The target is an anti-sigma factor antagonist from Rhodobacterales.

Target sequence: MDVRLDIEPIPDGLIVKVCASRVDAAAALAFRDAFRQATAKTEGARVILDMEDVTFLDSSGLGTLVAMRKSLGQDRQLELTSLSPLVDKVLRLTAMDKVFAIHPNKTAALNQSA

Starting minibinder: PPPPRPPSREERRFRARLRRALRRFRAYMEYFVENVLFSDDEEEEEEEEEEEEEGAATAATITRRFYALLAEAVDLILIYLRYYDNQ

Predicted starting complex, target first:
Amino acid sequence: MDVRLDIEPIPDGLIVKVCASRVDAAAALAFRDAFRQATAKTEGARVILDMEDVTFLDSSGLGTLVAMRKSLGQDRQLELTSLSPLVDKVLRLTAMDKVFAIHPNKTAALNQSA
Amino acid sequence: PPPPRPPSREERRFRARLRRALRRFRAYMEYFVENVLFSDDEEEEEEEEEEEEEGAATAATITRRFYALLAEAVDLILIYLRYYDNQ
Repeated sequence: MDVRLDIEPIPDGLIVKVCASRVDAAAALAFRDAFRQATAKTEGARVILDMEDVTFLDSSGLGTLVAMRKSLGQDRQLELTSLSPLVDKVLRLTAMDKVFAIHPNKTAALNQSA
Repeated sequence: PPPPRPPSREERRFRARLRRALRRFRAYMEYFVENVLFSDDEEEEEEEEEEEEEGAATAATITRRFYALLAEAVDLILIYLRYYDNQ
């Protein structure tokens, strides 16, 4: 199962749209690999993950997001936006909002860096 | 919205199980964040082959336990959201 990412450059980084409805064990390897390739080709301190299409996240998917955060290193930040209700609840219950900056939508993310 | 009714014994047991899993995960997450996520000189590519370094906690061992605790917590969260979070 392929995971497609749409990349939109912004002045100080990039927005990565996850073009899949599920981020789970089946998608995790392809997602991480595509993310690594996209972020290696672009510059900028902010990497904003647009999860508008994602309606499901399991433990493998969340673990992948953590691995992606680590892979960016200390010079870049991974930020999340447009979380669906289920994904938002999973991240809040696991306290991952302390690991990621979370914005309600792309416009809010672009107006500030949280 | 309908008024909440008292939770059943089964629901109370499940919530207790979920709270314990989240507590264990959250306590271990601080350890993982400090020793793996922010460890800038460990070339952990993370796909480690179960290599037991015994005793001393390696980044691979810490990462494996982190994901085990995460999986337990998330699995319980997903059950909770499906069956017990009715709003």

Every structure and every change in binding described here is predicted by computation, and none is measured.

Does L37A, which shortens a leucine in a binder loop, change anything? It is computed to be about neutral, so the starting design remains the incumbent, the best so far. Leu37 rests against the target's Lys70 and Val99, whereas alanine keeps no lasting contact. Elsewhere, binder Arg26 gains a hydrogen bond to the backbone of target Leu93. The leucine's packing appears dispensable here.

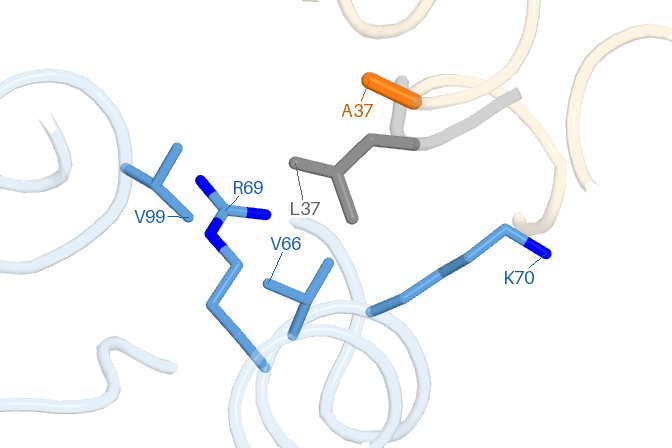
L37A near target Val66, Arg69, Lys70 and Val99, with the old side chain gray, the new one orange and target residues blue. These views use one predicted model apiece and draw its polar contacts as dashes; a bond that most other predictions lack is treated as absent in the text.

What comes of F25Y+D75E+I77F, spread over the binder's first and third helices? Affinity is expected to stay much the same, and the incumbent holds. Tyr25 hydrogen bonds to the backbone of target Thr94 but loses the phenylalanine's contact with Met96. Glu75 hydrogen bonds to target Ser59, yet brings its negative charge near Asp58. Phe77 keeps target Val90 and Leu93 and reaches Lys89, which binder Leu81 and Asp85 now release, while binder Glu30 gains a salt bridge to target Lys98. The gains and losses may cancel.

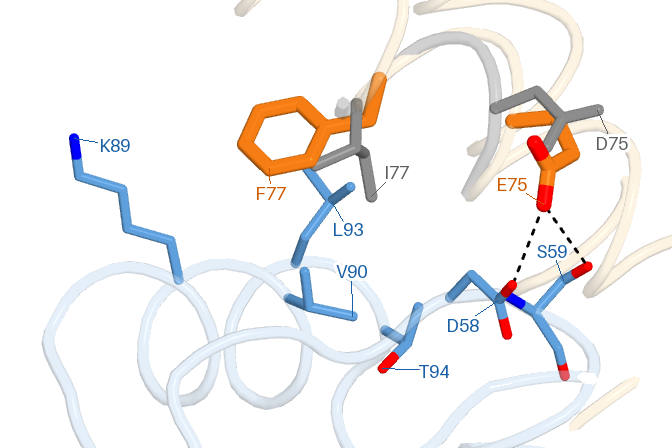
I77F and D75E beside target Asp58, Ser59, Lys89, Val90 and Leu93.

How does F32I+V36Y+Y67S fare, with two rings removed and one added? This candidate is computed to be level with the incumbent and is set aside. On the first helix, Ile32 loses the phenylalanine's contact with target Val66, and Tyr36 leans on target Lys70 as valine does. On the third, Ser67 gives up a faint touch on target Gly63 and Ala67. Neither original ring seems essential in this combination.

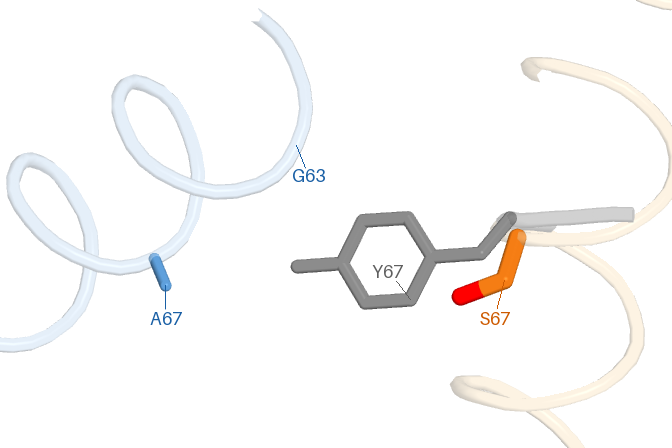
Y67S opposite target Gly63 and Ala67.

What if D85F trades a charge for a ring in the binder's last loop? No real change in affinity is expected, and the substitution is not kept. Asp85 forms a salt bridge with target Lys89, which phenylalanine only grazes. That bridge may be worth little, as is common when water competes for both charges.

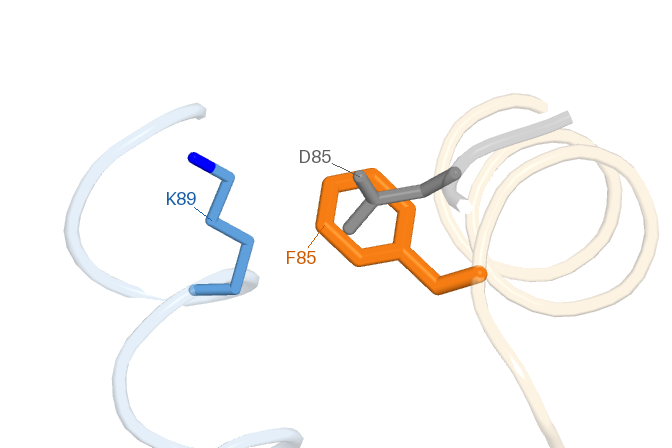
D85F next to target Lys89.

And I77P, in the third helix? It is computed to be strongly unfavorable, so Ile77 stays. Isoleucine lies against both Val90 and Leu93 of the target, while proline keeps only Leu93. Proline also lacks the backbone hydrogen that a helix uses for hydrogen bonding, so lost packing and a strained helix could both contribute.

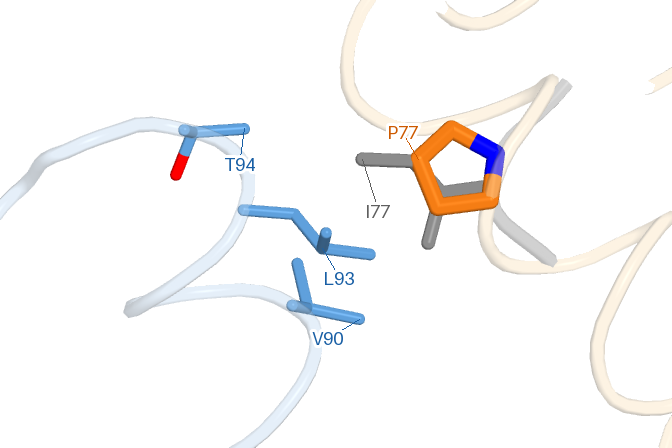
I77P facing target Val90, Leu93 and Thr94.

What happens when S39I puts a branched, nonpolar side chain in the loop after the first helix? It is expected to enhance affinity, and this candidate becomes the incumbent. Ser39 has no stable partner, and Ile39 merely brushes target Gln74, so direct contact explains little. Salt bridges appear, however, from binder Glu44 to target Lys70 and from binder Glu30 to target Lys98. Perhaps isoleucine settles the loop and helps place the adjoining helices. Binder Arg26 makes its hydrogen bond too, but it does so in every earlier candidate, whatever the outcome.

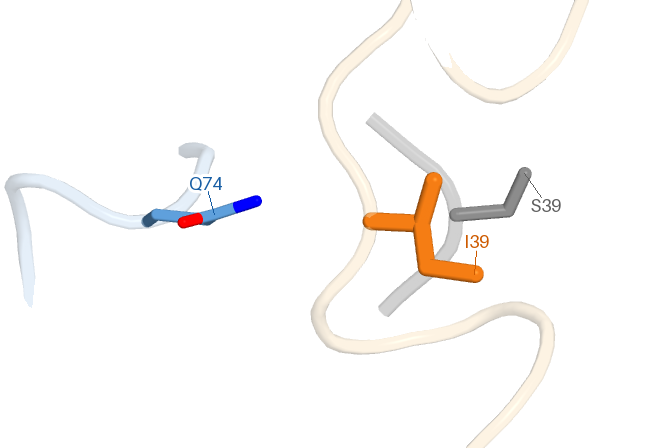
S39I beside target Gln74.

With Ile39 in place, what does I77K do? It is expected to reduce affinity sharply and is dropped. Like proline, lysine retains target Leu93 and loses Val90, and a new contact between binder Leu70 and target Thr94 does not compensate. Lysine is comfortable in helices, so the likelier fault shared by the two substitutions is poor coverage of this nonpolar patch, here with a charge added.

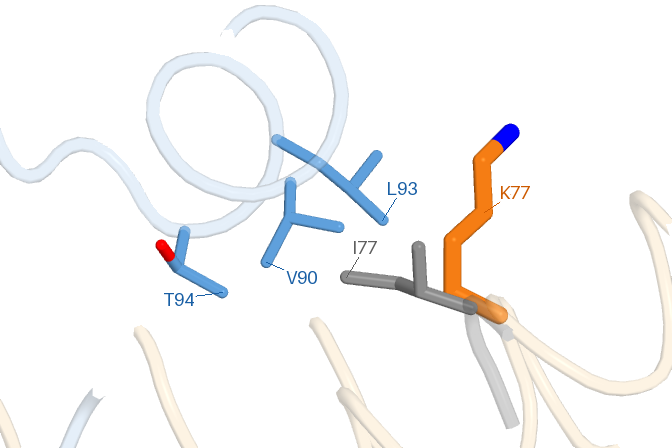
I77K with target Val90, Leu93 and Thr94.

Where does F25I+E30H+E44R, in the first two helices, leave the design? It is computed to be roughly neutral, and the incumbent stands. Ile25 loses target Thr94 and Met96, while His30 and Arg44 give up the salt bridges to target Lys98 and Lys70. New packing may offset this, as binder Met29 and Val33 meet target Lys98 and binder Leu70 meets target Thr94. The result casts doubt on those two bridges as the explanation for S39I.

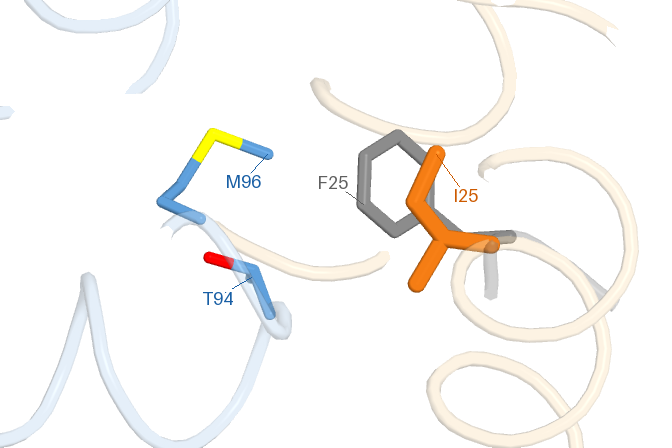
F25I near target Thr94 and Met96.

What about three conservative substitutions, M29L+D40N+D85E? The set is computed to be favorable, and all three pass into the new incumbent. On the first helix, Met29 touches target Met96 and Val99, whereas Leu29 sits against Ala95, Met96 and Lys98. In the loops, Asn40 loses a glancing contact with target Gln74, and Glu85, one carbon longer than aspartate, keeps the salt bridge to target Lys89 while also packing against it. A better fit at 29 or longer reach at 85 could be responsible, but this candidate cannot separate the three.

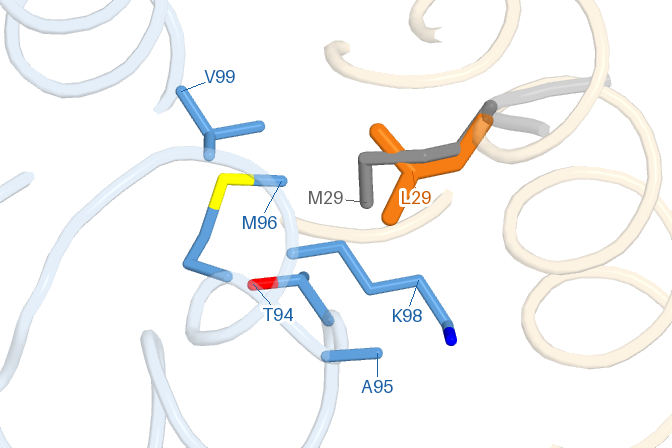
M29L among target Thr94, Ala95, Met96, Lys98 and Val99.

Does Y28A, right next door on the first helix, matter? It is expected to leave affinity about where it is, and Tyr28 is retained. Neither tyrosine nor alanine engages the target steadily, which probably explains why so large a change in size has so little effect.

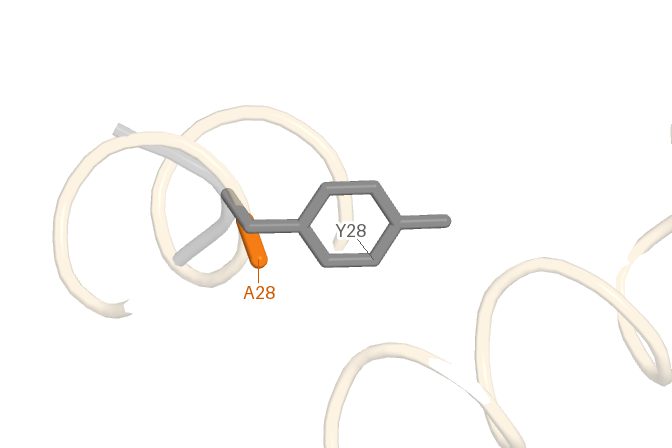
Y28A, with no target residue near enough to draw.

How does the binder respond to L29W+F38Q+I77L? The combination is computed to be highly unfavorable and is discarded. Trp29 keeps target Met96, reaches Val66 and Val99 and hydrogen bonds to the backbone of Ala95, but leaves Lys98. In the loop, Gln38 replaces the phenylalanine's packing on target Arg69 and Gln74 with a backbone hydrogen bond to Gln74. Leu77 keeps the isoleucine's partners, yet binder Val74 loses target Val90, and binder Glu85 stops packing against target Lys89. The bulky tryptophan may shift how the helices sit, though any of the three could be to blame.

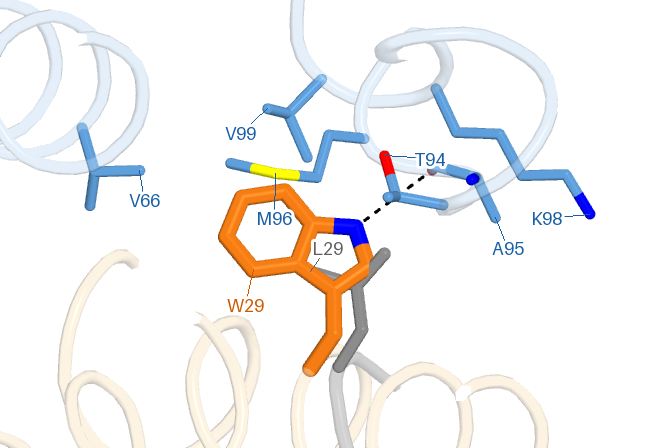
L29W amid target Val66, Ala95, Met96, Lys98 and Val99.

Is there any consequence to D41E, in the second helix? The computed effect is negligible, so the incumbent is unchanged. The charge is the same, and neither the shorter nor the longer side chain finds a lasting partner on the target.

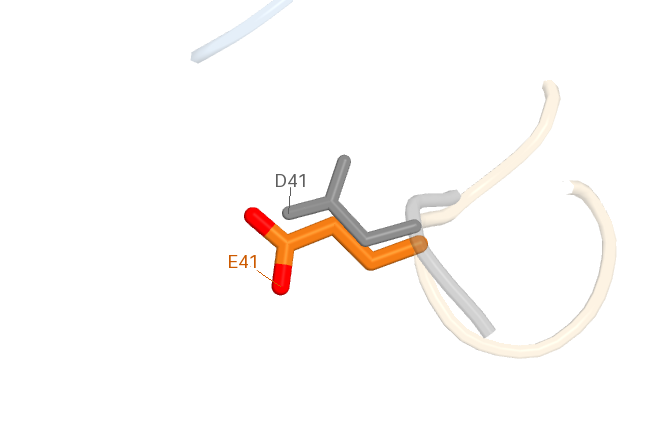
D41E, with no target residue close enough to show.

What follows from F38I+Y67F+A71K? Affinity is expected to be essentially unaltered, and the candidate is passed over. On the third helix, Phe67 keeps target Gly63 and adds Val66, while Lys71 lies against target Ser59, which alanine hardly reaches. In the loop, Ile38 loses target Arg69 and only skims Gln74, although the backbone of binder Leu37 gains a hydrogen bond to that glutamine. Contact seems to be redistributed with no net benefit.

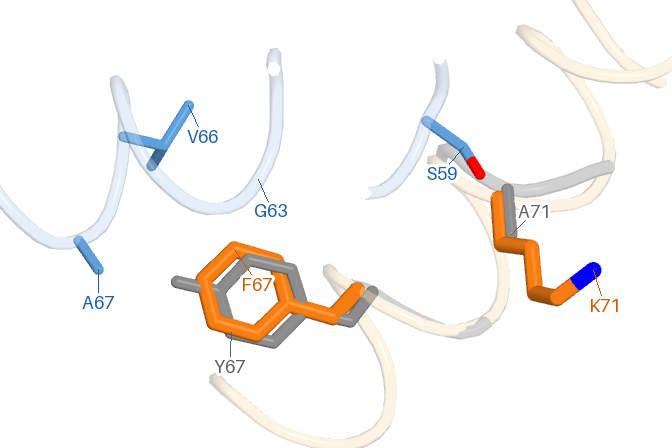
Y67F and A71K across from target Ser59, Gly63, Val66 and Ala67.

What does F25I+L29W+L37I bring? It is expected to reduce affinity greatly, and none of it is carried forward. Ile25 again loses target Thr94 and Met96. Trp29 rests on target Lys98 and Val99, abandoning Ala95 and Met96, and Ile37 holds target Arg69 but not Lys70. Although binder Phe66 picks up target Met96, positions 25 and 29 have both left that stretch. F25I is tolerated in an earlier combination, while both candidates with Trp29 fare badly, so suspicion falls on tryptophan, though it is never tested alone.

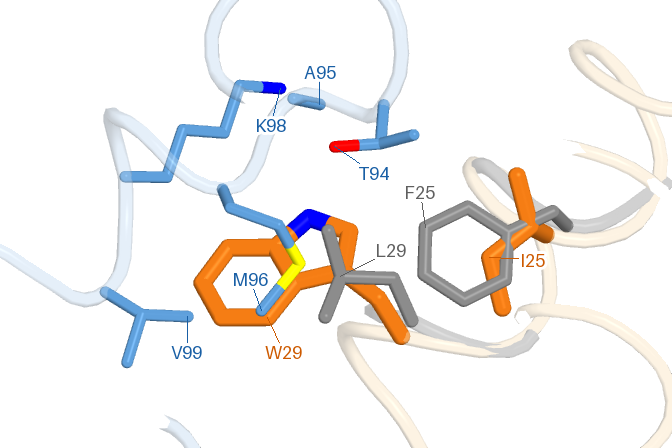
L29W and F25I by target Thr94, Ala95, Met96, Lys98 and Val99.

What is the effect of I39L+F66Y+E85D, each a swap between close relatives? It is computed to be unfavorable, and the incumbent remains. Leu39 preserves the backbone hydrogen bond that Ile39 now makes to target Lys70, and on the third helix Tyr66 meets target Val66 as phenylalanine does. Asp85 keeps the salt bridge to target Lys89 but loses the packing. This fits a preference for glutamate's reach, although altered branching at 39 or the new hydroxyl at 66 may carry a cost that contacts do not reveal.

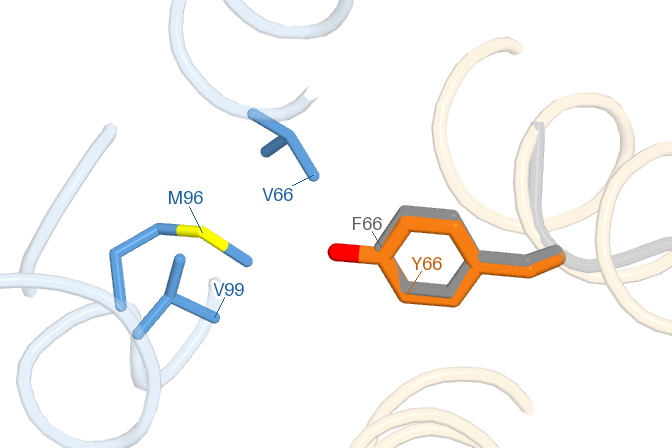
F66Y near target Val66, Met96 and Val99.

How does R26V+V74L+E85Y compare? It is computed to be very unfavorable and is not adopted. Val26 touches target Ala95 but cannot supply arginine's hydrogen bond to the Leu93 backbone. Tyr85 loses both the salt bridge and the packing with target Lys89. On the third helix, Leu74 adds target Leu62 to valine's partners Asp58, Ser59 and Val90, while binder Ile77 loses its hold on target Val90. The larger leucine may push its neighbor away, but that cost cannot be separated from the lost polar contacts.

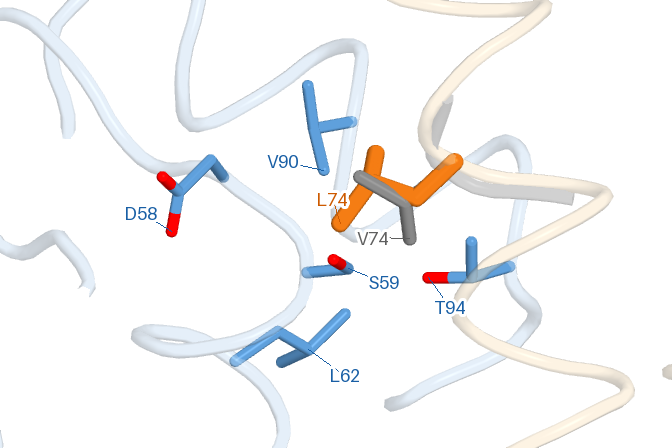
V74L against target Asp58, Ser59, Leu62 and Val90.

The best design overall is the incumbent carrying M29L+S39I+D40N+D85E, which together are expected to enhance affinity over the start.

Final sequence: PPPPRPPSREERRFRARLRRALRRFRAYLEYFVENVLFINDEEEEEEEEEEEEEGAATAATITRRFYALLAEAVDLILIYLRYYENQ

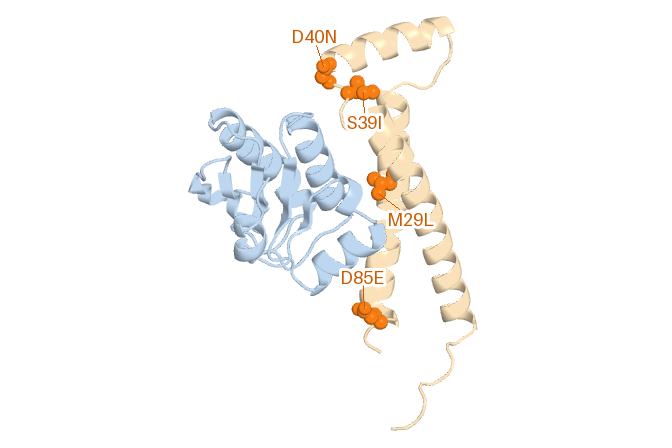
The final complex, with the target pale blue, the binder pale orange and the side chains that differ from the start as orange spheres.

What, then, does this target want from a binder? The predictions favor nonpolar side chains of moderate size along two helices. On the third, binder Val74 and Ile77 cover target Val90 and Leu93, flanked by binder Leu70, Leu78 and Leu81. Position 77 gives the clearest lesson, since either proline or lysine alone is expected to reduce affinity greatly. On the first helix, binder Phe25 and Leu29 cover target Thr94 to Met96, and binder Arg26 donates a hydrogen bond to the target's backbone.

In the loops, the predictions favor isoleucine over serine at 39, the only gain traced to a single substitution. With less certainty, they favor glutamate at 85, long enough both to pair with target Lys89 and to lie against it. They argue against tryptophan at 29 and possibly leucine at 74, though that evidence comes only from combinations. The changes tried at 28 and 41, which have no steady partner on the target, make little predicted difference, and added contacts elsewhere do not reliably help when existing ones are lost.